Antibody variants against a pea lipid-transfer protein

A lysine on a loop stands out at this site, a long, charged side chain among mostly small, uncharged neighbours. It belongs to the target, non-specific lipid-transfer protein 1 from Pisum sativum. The binder is an antibody Fv, made of heavy-chain and light-chain variable domains. Every structure and binding outcome described here is computed, not measured.

Target sequence: ALSCGTVSADMAPCVTYLQAPNNASPPPPCCAGVKKLLAAATTTPDRQAACNCLKSAAGSIPKLNTNNAAALPGKCGVSIPYKISTSTNCNTVR

Starting design: VH: QVQLQESGPGLVKPSQTLSLTCSFSGFSFDTGSLRVGWIRQPSGKGLEWLAHISYNDDAIYNPSLKSRLTISKDTSKNQVSLKITSVTAADTAVYFCARFYLLQPTADSWGQGTLVTVSS VL: DIQMTQSTSSLSASVGDRVTITCRASQSINNNLNWYQQKPGKAVKLLIYWASNLQSGVPSRFSGSGSGTDYTLTISSLQQEDFATYFCQQSYGGTFTFGQGTKLEIK

This is the structural model for those sequences.
């Protein structure tokens, strides 16, 4: 299964976007990381592991903009089967 | 190889301002995931986080000390500085500079520490 | 304001023992809990991040567990070099609060 070390490395370029005011755009390295994470998450356990790591990360980022977190997959042109949020139930991720 | 080195005055008199500088190498601020900051340890006591700052000057302070703390950076010199105003004997401690990795919000690399004594 | 409590300030154990150190948060911290090792005269080392993830280069005898408010560091077979003080630390919301430390003394 995916490690949180891998998830955090892929998402590190997104931190400035996640802390930015509304209407920001993710920088290209952020979207590359999101796509790399999705390509690596090929099984249900991988997707649940990624979900749990992102849940922890959402709680750790100071001044997290929840609108930017919610918009991130769409702005990168991808679909993620869960919200990047401290409240996400990762057990429901298929 | 990540390295952090603290520089401080050694001895400071009560009521003065304590100034500390951290010089670091082996990484640079390139995303918001990295922060540099300060943790202190009074003799025989636990660790107390003071502040950290990001490359875009987003500073976060320990709320109990915030009124006395100022953290700043000089990216061109790879330095981060801390000032503590109105020091007392309670500020006597070993002061550590550390790199904070925000997505694993850890202090994952620490300097060796510098002792600062507040004494008349 | 999140407070971290390590209720045991000192433990004694022998080489080969399994040792458990506990840490409690004043509120749920969503596994934003890290463990550190401090030896006299040496730089502090990160051992475990996000409650259970082993930092690179840390021996596999170290492990972390727990959730919500209650977290545990385990050393499965104590070695001579594990004599140290161990701190837990939370970083929920980007602030850092350390436990008081647990000093592990080898009998």
């Amino acid at each position: 299964a995916l490690s949180c070390g891998t998830v955090s490395a892929d998402m590190a370029p997104c931190v400035t976007y996640l802390q930015a005011p509304n209407n920001a755009s993710p920088p290209p390295p952020c979207c590359a990381g999101v796509k790399k994470l999705l390509a690596a998450a090929t099984t249900t356990p991988d997707r649940q592991a990624a979900c749990n790591c992102l849940k922890s990360a959402a709680g750790s980022i100071p001044k997290l903009n929840t609108n930017n977190a919610a918009a991130l997959p769409g702005k990168c042109g991808v679909s993620i089967p869960y919200k990047i949020s401290t409240s996400t139930n990762c057990n429901t991720v298929r | 190889q990540v390295q952090l080195q603290e520089s401080g005055p050694g001895l400071v008199k009560p009521s003065q301002t304590l100034s500390l500088t951290c010089s670091f190498s082996g990484f640079s601020f390139d995303t918001g995931s990295l922060r540099v900051g300060w943790i202190r340890q009074p003799s025989g006591k636990g660790l107390e986080w003071l502040a950290h700052i990001s490359y875009n000057d987003d500073a976060i302070y320990n709320p109990s000390l915030k009124s006395r703390l100022t953290i700043s950076k000089d990216t061109s010199k790879n330095q981060v500085s801390l000032k503590i105003t109105s020091v007392t004997a309670a500020d006597t401690a070993v002061y550590f500079c550390a790199r904070f990795y925000l997505l694993q919000p850890t202090a994952d690399s620490w300097g060796q520490g510098t002792l600062v004594t507040v004494s008349s | 304001d999140i407070q971290m409590t390590q209720s045991t300030s000192s433990l004694s154990a022998s080489v080969g023992d399994r040792v458990t150190i506990t840490c409690r948060a004043s509120q749920s911290i969503n596994n934003n809990l890290n463990w550190y090792q401090q030896k006299p005269g040496k730089a502090v080392k990160l051992l475990i991040y996000w409650a259970s993830n082993l930092q690179s280069g840390v021996p596999s005898r170290f492990s972390g567990s727990g959730s919500g408010t209650d977290y545990t560091l385990t050393i499965s077979s104590l070695q001579q070099e594990d004599f140290a003080t161990y701190f837990c630390q939370q970083s929920y919301g980007g602030t850092f609060t350390f436990g008081q430390g647990t000093k592990l003394e080898i009998k």

Numbering runs sequentially along each chain and follows no antibody convention. Each design is compared with the current lead, initially the starting design.

Design 1. Does mutating heavy-chain glycine 32 to methionine reduce binding to the target? Prediction: yes, it reduces it. Gly32, in the CDR-H1 loop, only grazes target Val15 and Thr16. With methionine there, the antibody has no reliable placement on the target. A long side chain may lack room, or the loop may need glycine's flexibility. Glycine stays.

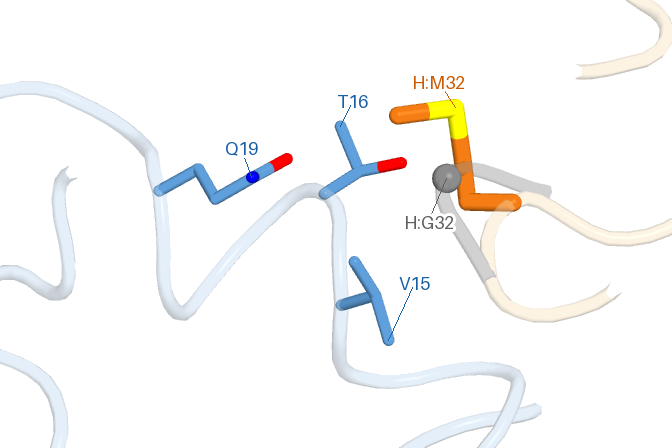
Heavy-chain glycine 32 to methionine near target Val15, Thr16 and Gln19, with the old side chain gray, the new one orange and the target residues blue. These views use one predicted model apiece and draw its polar contacts as dashes; the discussion ignores those that don't recur across predictions.

Design 2. Suppose someone changes both light-chain asparagine 31 and asparagine 32 to tyrosine. Would that be an upgrade for binding? Prediction: no, a large downgrade. In CDR-L1, Asn31 brushes target Ser56, while Asn32 hydrogen-bonds to that serine's backbone and rests against target Ser60. The double mutant yields no dependable complex. Aromatic rings may crowd this polar contact, although this design cannot separate their effects. Neither mutation is kept.

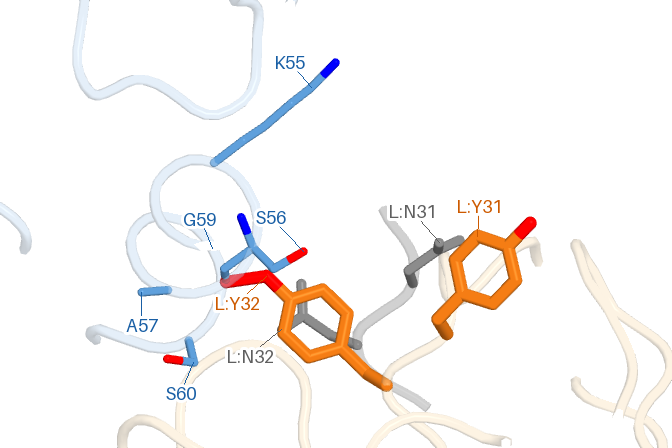
Light-chain asparagine 31 to tyrosine and asparagine 32 to tyrosine, with target Lys55, Ser56, Ala57, Gly59 and Ser60.

Design 3. Does light-chain asparagine 32 to tyrosine, on its own, strengthen the hold on the target? Prediction: no, binding gets far weaker. Again the binding arrangement is uncertain, so this mutation suffices for a large loss. The compact amide probably fits beside target Ser56 and Ser60 in a way that a bulky ring cannot. The starting design remains the current lead.

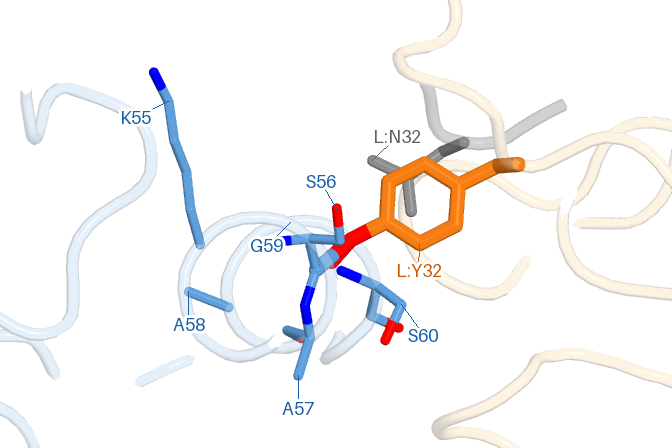
Light-chain asparagine 32 to tyrosine, with the target stretch from Lys55 to Ser60.

Design 4. What is the call on heavy-chain serine 33 to aspartate: keep, cut or indifferent? Prediction: keep; binding improves. This CDR-H1 residue lies against target Ala12 and Val15 both before and after the mutation. Aspartate is still short and polar, but its negative charge has no evident partner, so the contacts do not explain the gain. This design becomes the current lead.

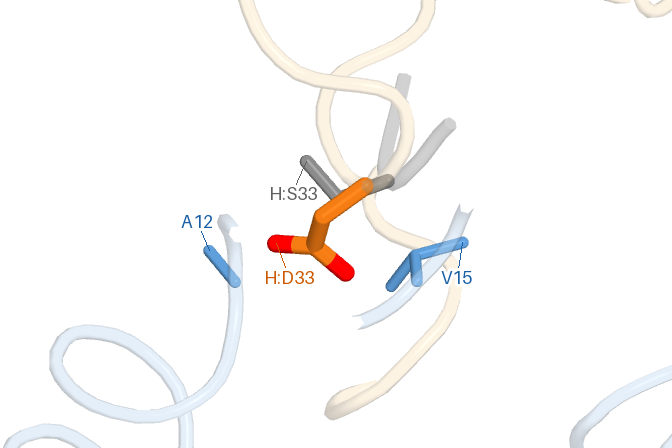
Heavy-chain serine 33 to aspartate, with target Ala12 and Val15.

Design 5. Is heavy-chain leucine 103 to glutamine an improvement over the current lead? Prediction: no, it is a long step backward. From CDR-H3, Leu103 nestles among target Ser8, Met11, Val15 and Ile61, a largely hydrophobic patch. The glutamine variant cannot be positioned with confidence. Its side chain is similar in size, but burying an amide among nonpolar groups probably costs hydrogen bonds to water that the patch cannot replace. Leucine stays.

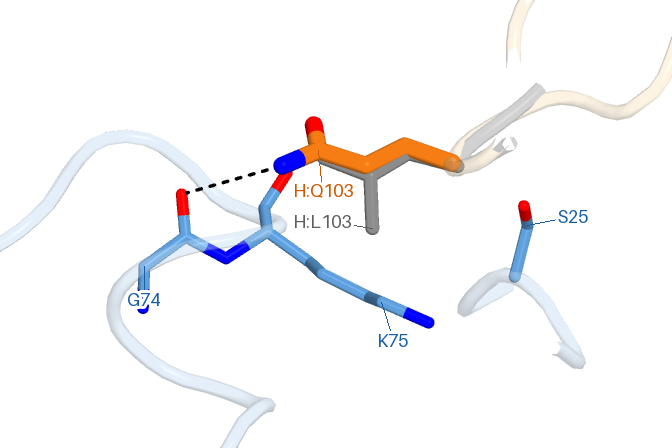
Heavy-chain leucine 103 to glutamine, with the old binder laid onto the new pose and target Ser25, Gly74 and Lys75 drawn.

Design 6. Is there any binding benefit from heavy-chain aspartate 33 to isoleucine? Prediction: none; it is a serious liability. Asp33 sits against target Ala12 and Val15, which might seem natural partners for a hydrophobic residue. Yet isoleucine gives no trustworthy complex. Since serine and aspartate both fit, its branched, nonpolar bulk may suit neither the space nor the loop. Aspartate is retained.

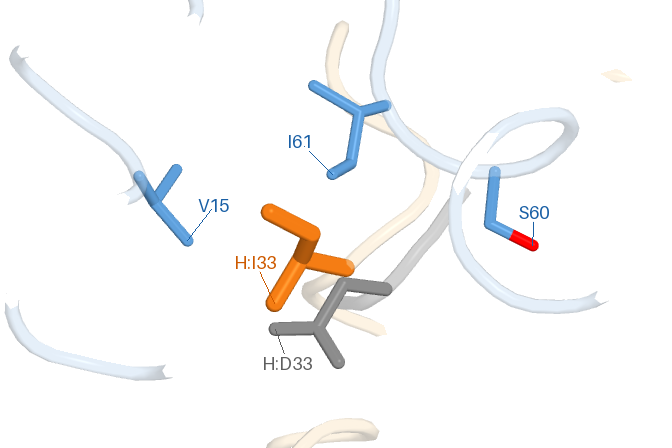
Heavy-chain aspartate 33 to isoleucine, with the old binder superimposed on the new pose and target Val15, Ser60 and Ile61 drawn.

Design 7. Does heavy-chain aspartate 33 to tyrosine reduce binding? Prediction: yes, it reduces it sharply. Aspartate's contact with target Ala12 and Val15 gives way to an arrangement too uncertain to interpret. Tyrosine carries a hydroxyl, but a polar tip on a large ring is apparently no substitute for a short polar side chain. The current lead stands.

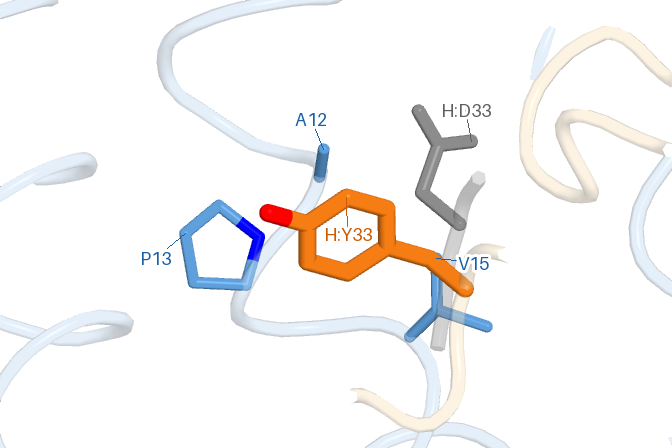
Heavy-chain aspartate 33 to tyrosine, with target Ala12, Pro13 and Val15.

Design 8. Suppose we change heavy-chain aspartate 33 to phenylalanine. Would that be an upgrade? Prediction: no, a steep downgrade. Without the hydroxyl, the ring still offers no credible replacement for aspartate's fit against target Ala12 and Val15. Taken together, the variants suggest that this position beside the target helix needs something small and polar. Asp33 is carried forward.

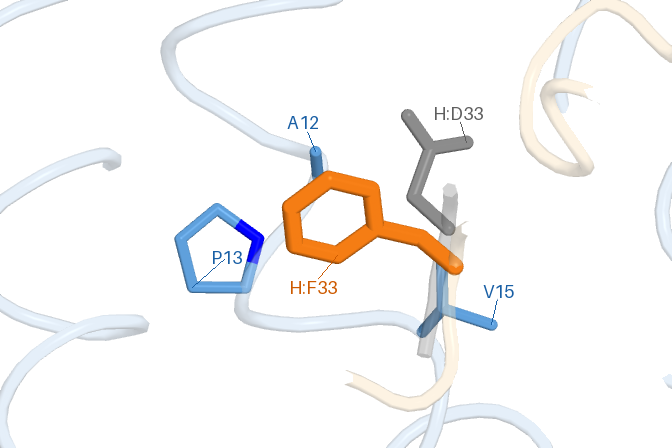
Heavy-chain aspartate 33 to phenylalanine, with target Ala12, Pro13 and Val15.

Design 9. Do heavy-chain glycine 32 to threonine and light-chain asparagine 32 to tyrosine together strengthen the hold? Prediction: no, binding gets much weaker. In the current lead, the glycine skims target Val15 and Thr16, and the asparagine now only lightly meets target Ser56 and Ser60. The variant has no convincing placement. The tyrosine is damaging alone in design 3 and could account for this loss, leaving threonine's effect unknown. Both are dropped.

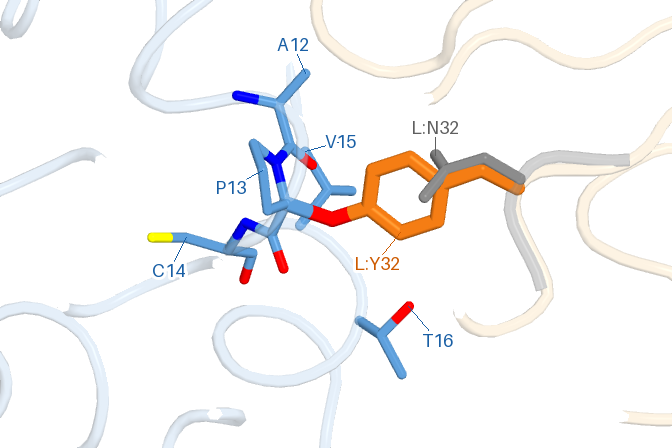
Light-chain asparagine 32 to tyrosine, with the old binder laid onto the new pose and target Ala12 through Thr16 drawn.

Design 10. Keep, cut or indifferent: what is the call on light-chain tyrosine 49 to histidine? Prediction: keep; binding improves. This framework tyrosine makes only glancing contact with target Cys4 and Gly5 in the current lead. The smaller histidine has no persistent target contact, and heavy-chain Asp33 also loses its packing against target Val15. These changes do not account for the gain. The design with His49 becomes the current lead.

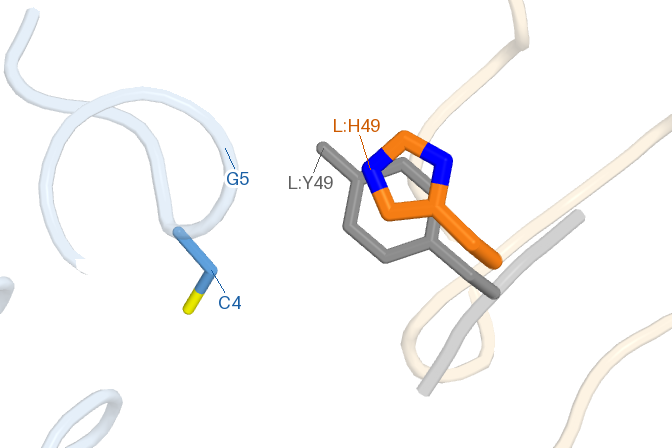
Light-chain tyrosine 49 to histidine, with target Cys4 and Gly5.

Design 11. Is light-chain histidine 49 to tyrosine, combined with light-chain tyrosine 92 to arginine, an improvement over the current lead? Prediction: yes, an improvement. Neither residue at position 49 engages the target steadily. In CDR-L3, Tyr92 lies against target Gly59, whereas Arg92 just brushes it. Because position 49 reverts, this design differs from design 4 only by Arg92, which therefore earns the credit over that earlier lead. The contacts do not show why. Both mutations enter the current lead.

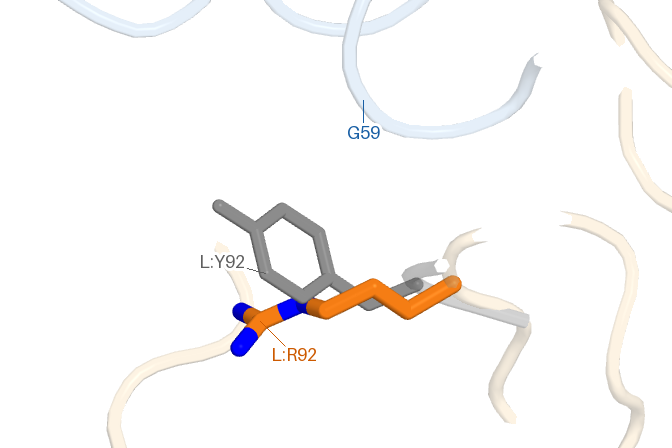
Light-chain tyrosine 92 to arginine, with target Gly59.

Design 12. Is there any binding benefit from heavy-chain glycine 32 to phenylalanine plus light-chain glycine 94 to leucine? Prediction: none; the pair is a major liability. Gly32 lies at the fringe of target Val15 and Thr16, while Gly94, in CDR-L3, forms a backbone-to-backbone hydrogen bond with target Ser60. With both replaced, no reliable complex emerges. Added bulk may crowd the target or reshape either loop, but the blame cannot be divided. Both glycines stay.

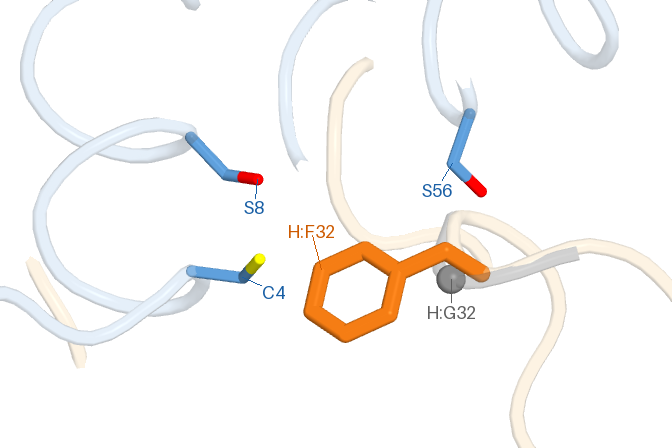
Heavy-chain glycine 32 to phenylalanine, with the old binder superimposed on the new pose and target Cys4, Ser8 and Ser56 drawn.

Design 13. Does heavy-chain aspartate 58 to serine reduce binding? Prediction: yes, it reduces it. Asp58, in CDR-H2, forms a salt bridge with target Lys63, the loop lysine, and a hydrogen bond with target Gln19. Serine, shorter and uncharged, loses both and scarcely reaches Gln19, which probably explains the decline. Heavy-chain Asp33 regains its contact with target Val15, apparently without compensating. Asp58 stays.

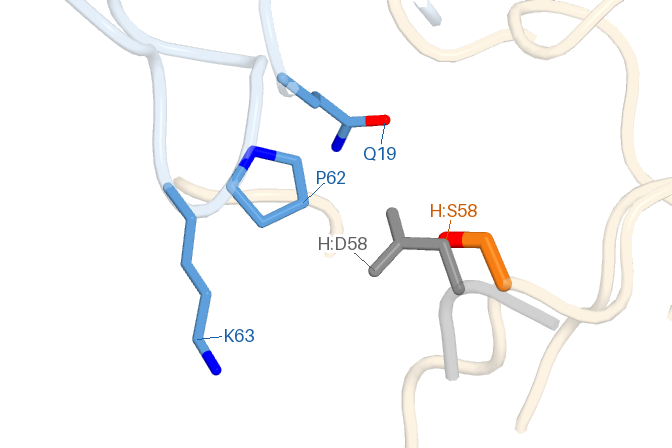
Heavy-chain aspartate 58 to serine, with target Gln19, Pro62 and Lys63.

Design 14. Suppose someone mutates heavy-chain glutamine 104 to methionine. Would that be an upgrade for binding? Prediction: no, more of a wash. Gln104, in CDR-H3, hardly meets target Gly5 and Ser8, while the less polar methionine settles against target Cys4 and Gly5. Heavy-chain Tyr55 also gains contact with target Thr16, and heavy-chain Leu102 with target Ser60. The extra packing brings no clear predicted gain, and the current lead is unchanged.

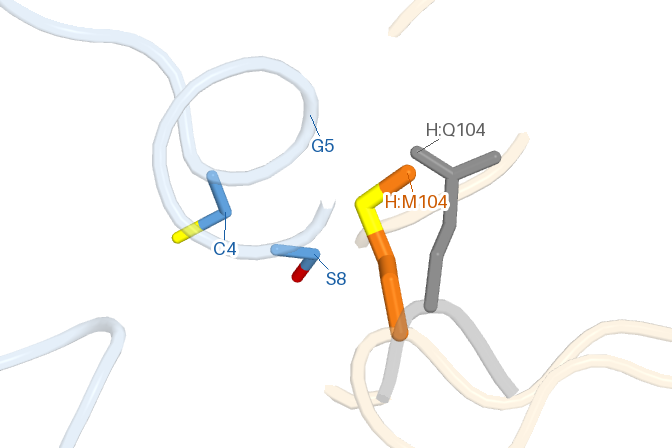
Heavy-chain glutamine 104 to methionine, with target Cys4, Gly5 and Ser8.

The best overall is design 11, predicted to bind far better than the starting design. Its net mutations are heavy-chain serine 33 to aspartate and light-chain tyrosine 92 to arginine.

Final design: VH: QVQLQESGPGLVKPSQTLSLTCSFSGFSFDTGDLRVGWIRQPSGKGLEWLAHISYNDDAIYNPSLKSRLTISKDTSKNQVSLKITSVTAADTAVYFCARFYLLQPTADSWGQGTLVTVSS VL: DIQMTQSTSSLSASVGDRVTITCRASQSINNNLNWYQQKPGKAVKLLIYWASNLQSGVPSRFSGSGSGTDYTLTISSLQQEDFATYFCQQSRGGTFTFGQGTKLEIK

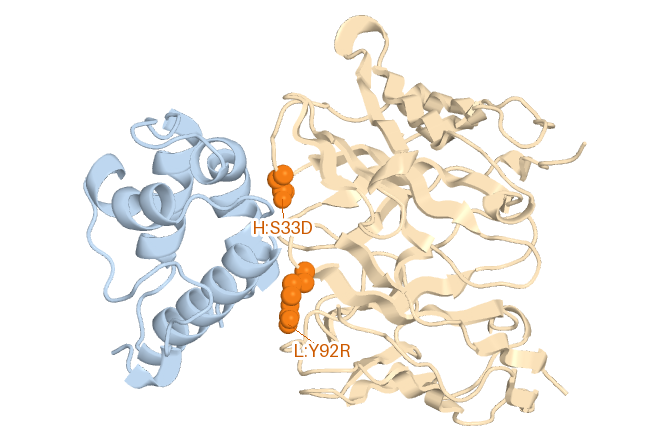
The whole final complex, with the target pale blue, the binder pale orange, and heavy-chain Asp33 and light-chain Arg92 as orange spheres.

What, then, does this target want from a binder? The predictions favor a hydrophobic leucine at heavy-chain 103, against target Met11, Val15 and Ile61, and an acidic aspartate at heavy-chain 58, facing target Lys63 and Gln19. They favor a small polar residue at heavy-chain 33, with aspartate the best tried, and arginine over tyrosine at light-chain 92.

In the confidently modelled final interface, heavy-chain Ile60 and Leu102 also rest on target Pro62, and light-chain Trp50 on target Cys4 and Ser56. Light-chain Gly93 and Gly94 make backbone hydrogen bonds with target Gly59 and Ser60, respectively. None of these binder positions is tested alone.

The predictions argue against large side chains at heavy-chain 33, methionine for glycine at heavy-chain 32, tyrosine for asparagine at light-chain 32, a polar amide at heavy-chain 103, and loss of the acid at heavy-chain 58. Overall, they favor compact residues around a hydrophobic anchor and a salt bridge, and they do not necessarily reward additional contact.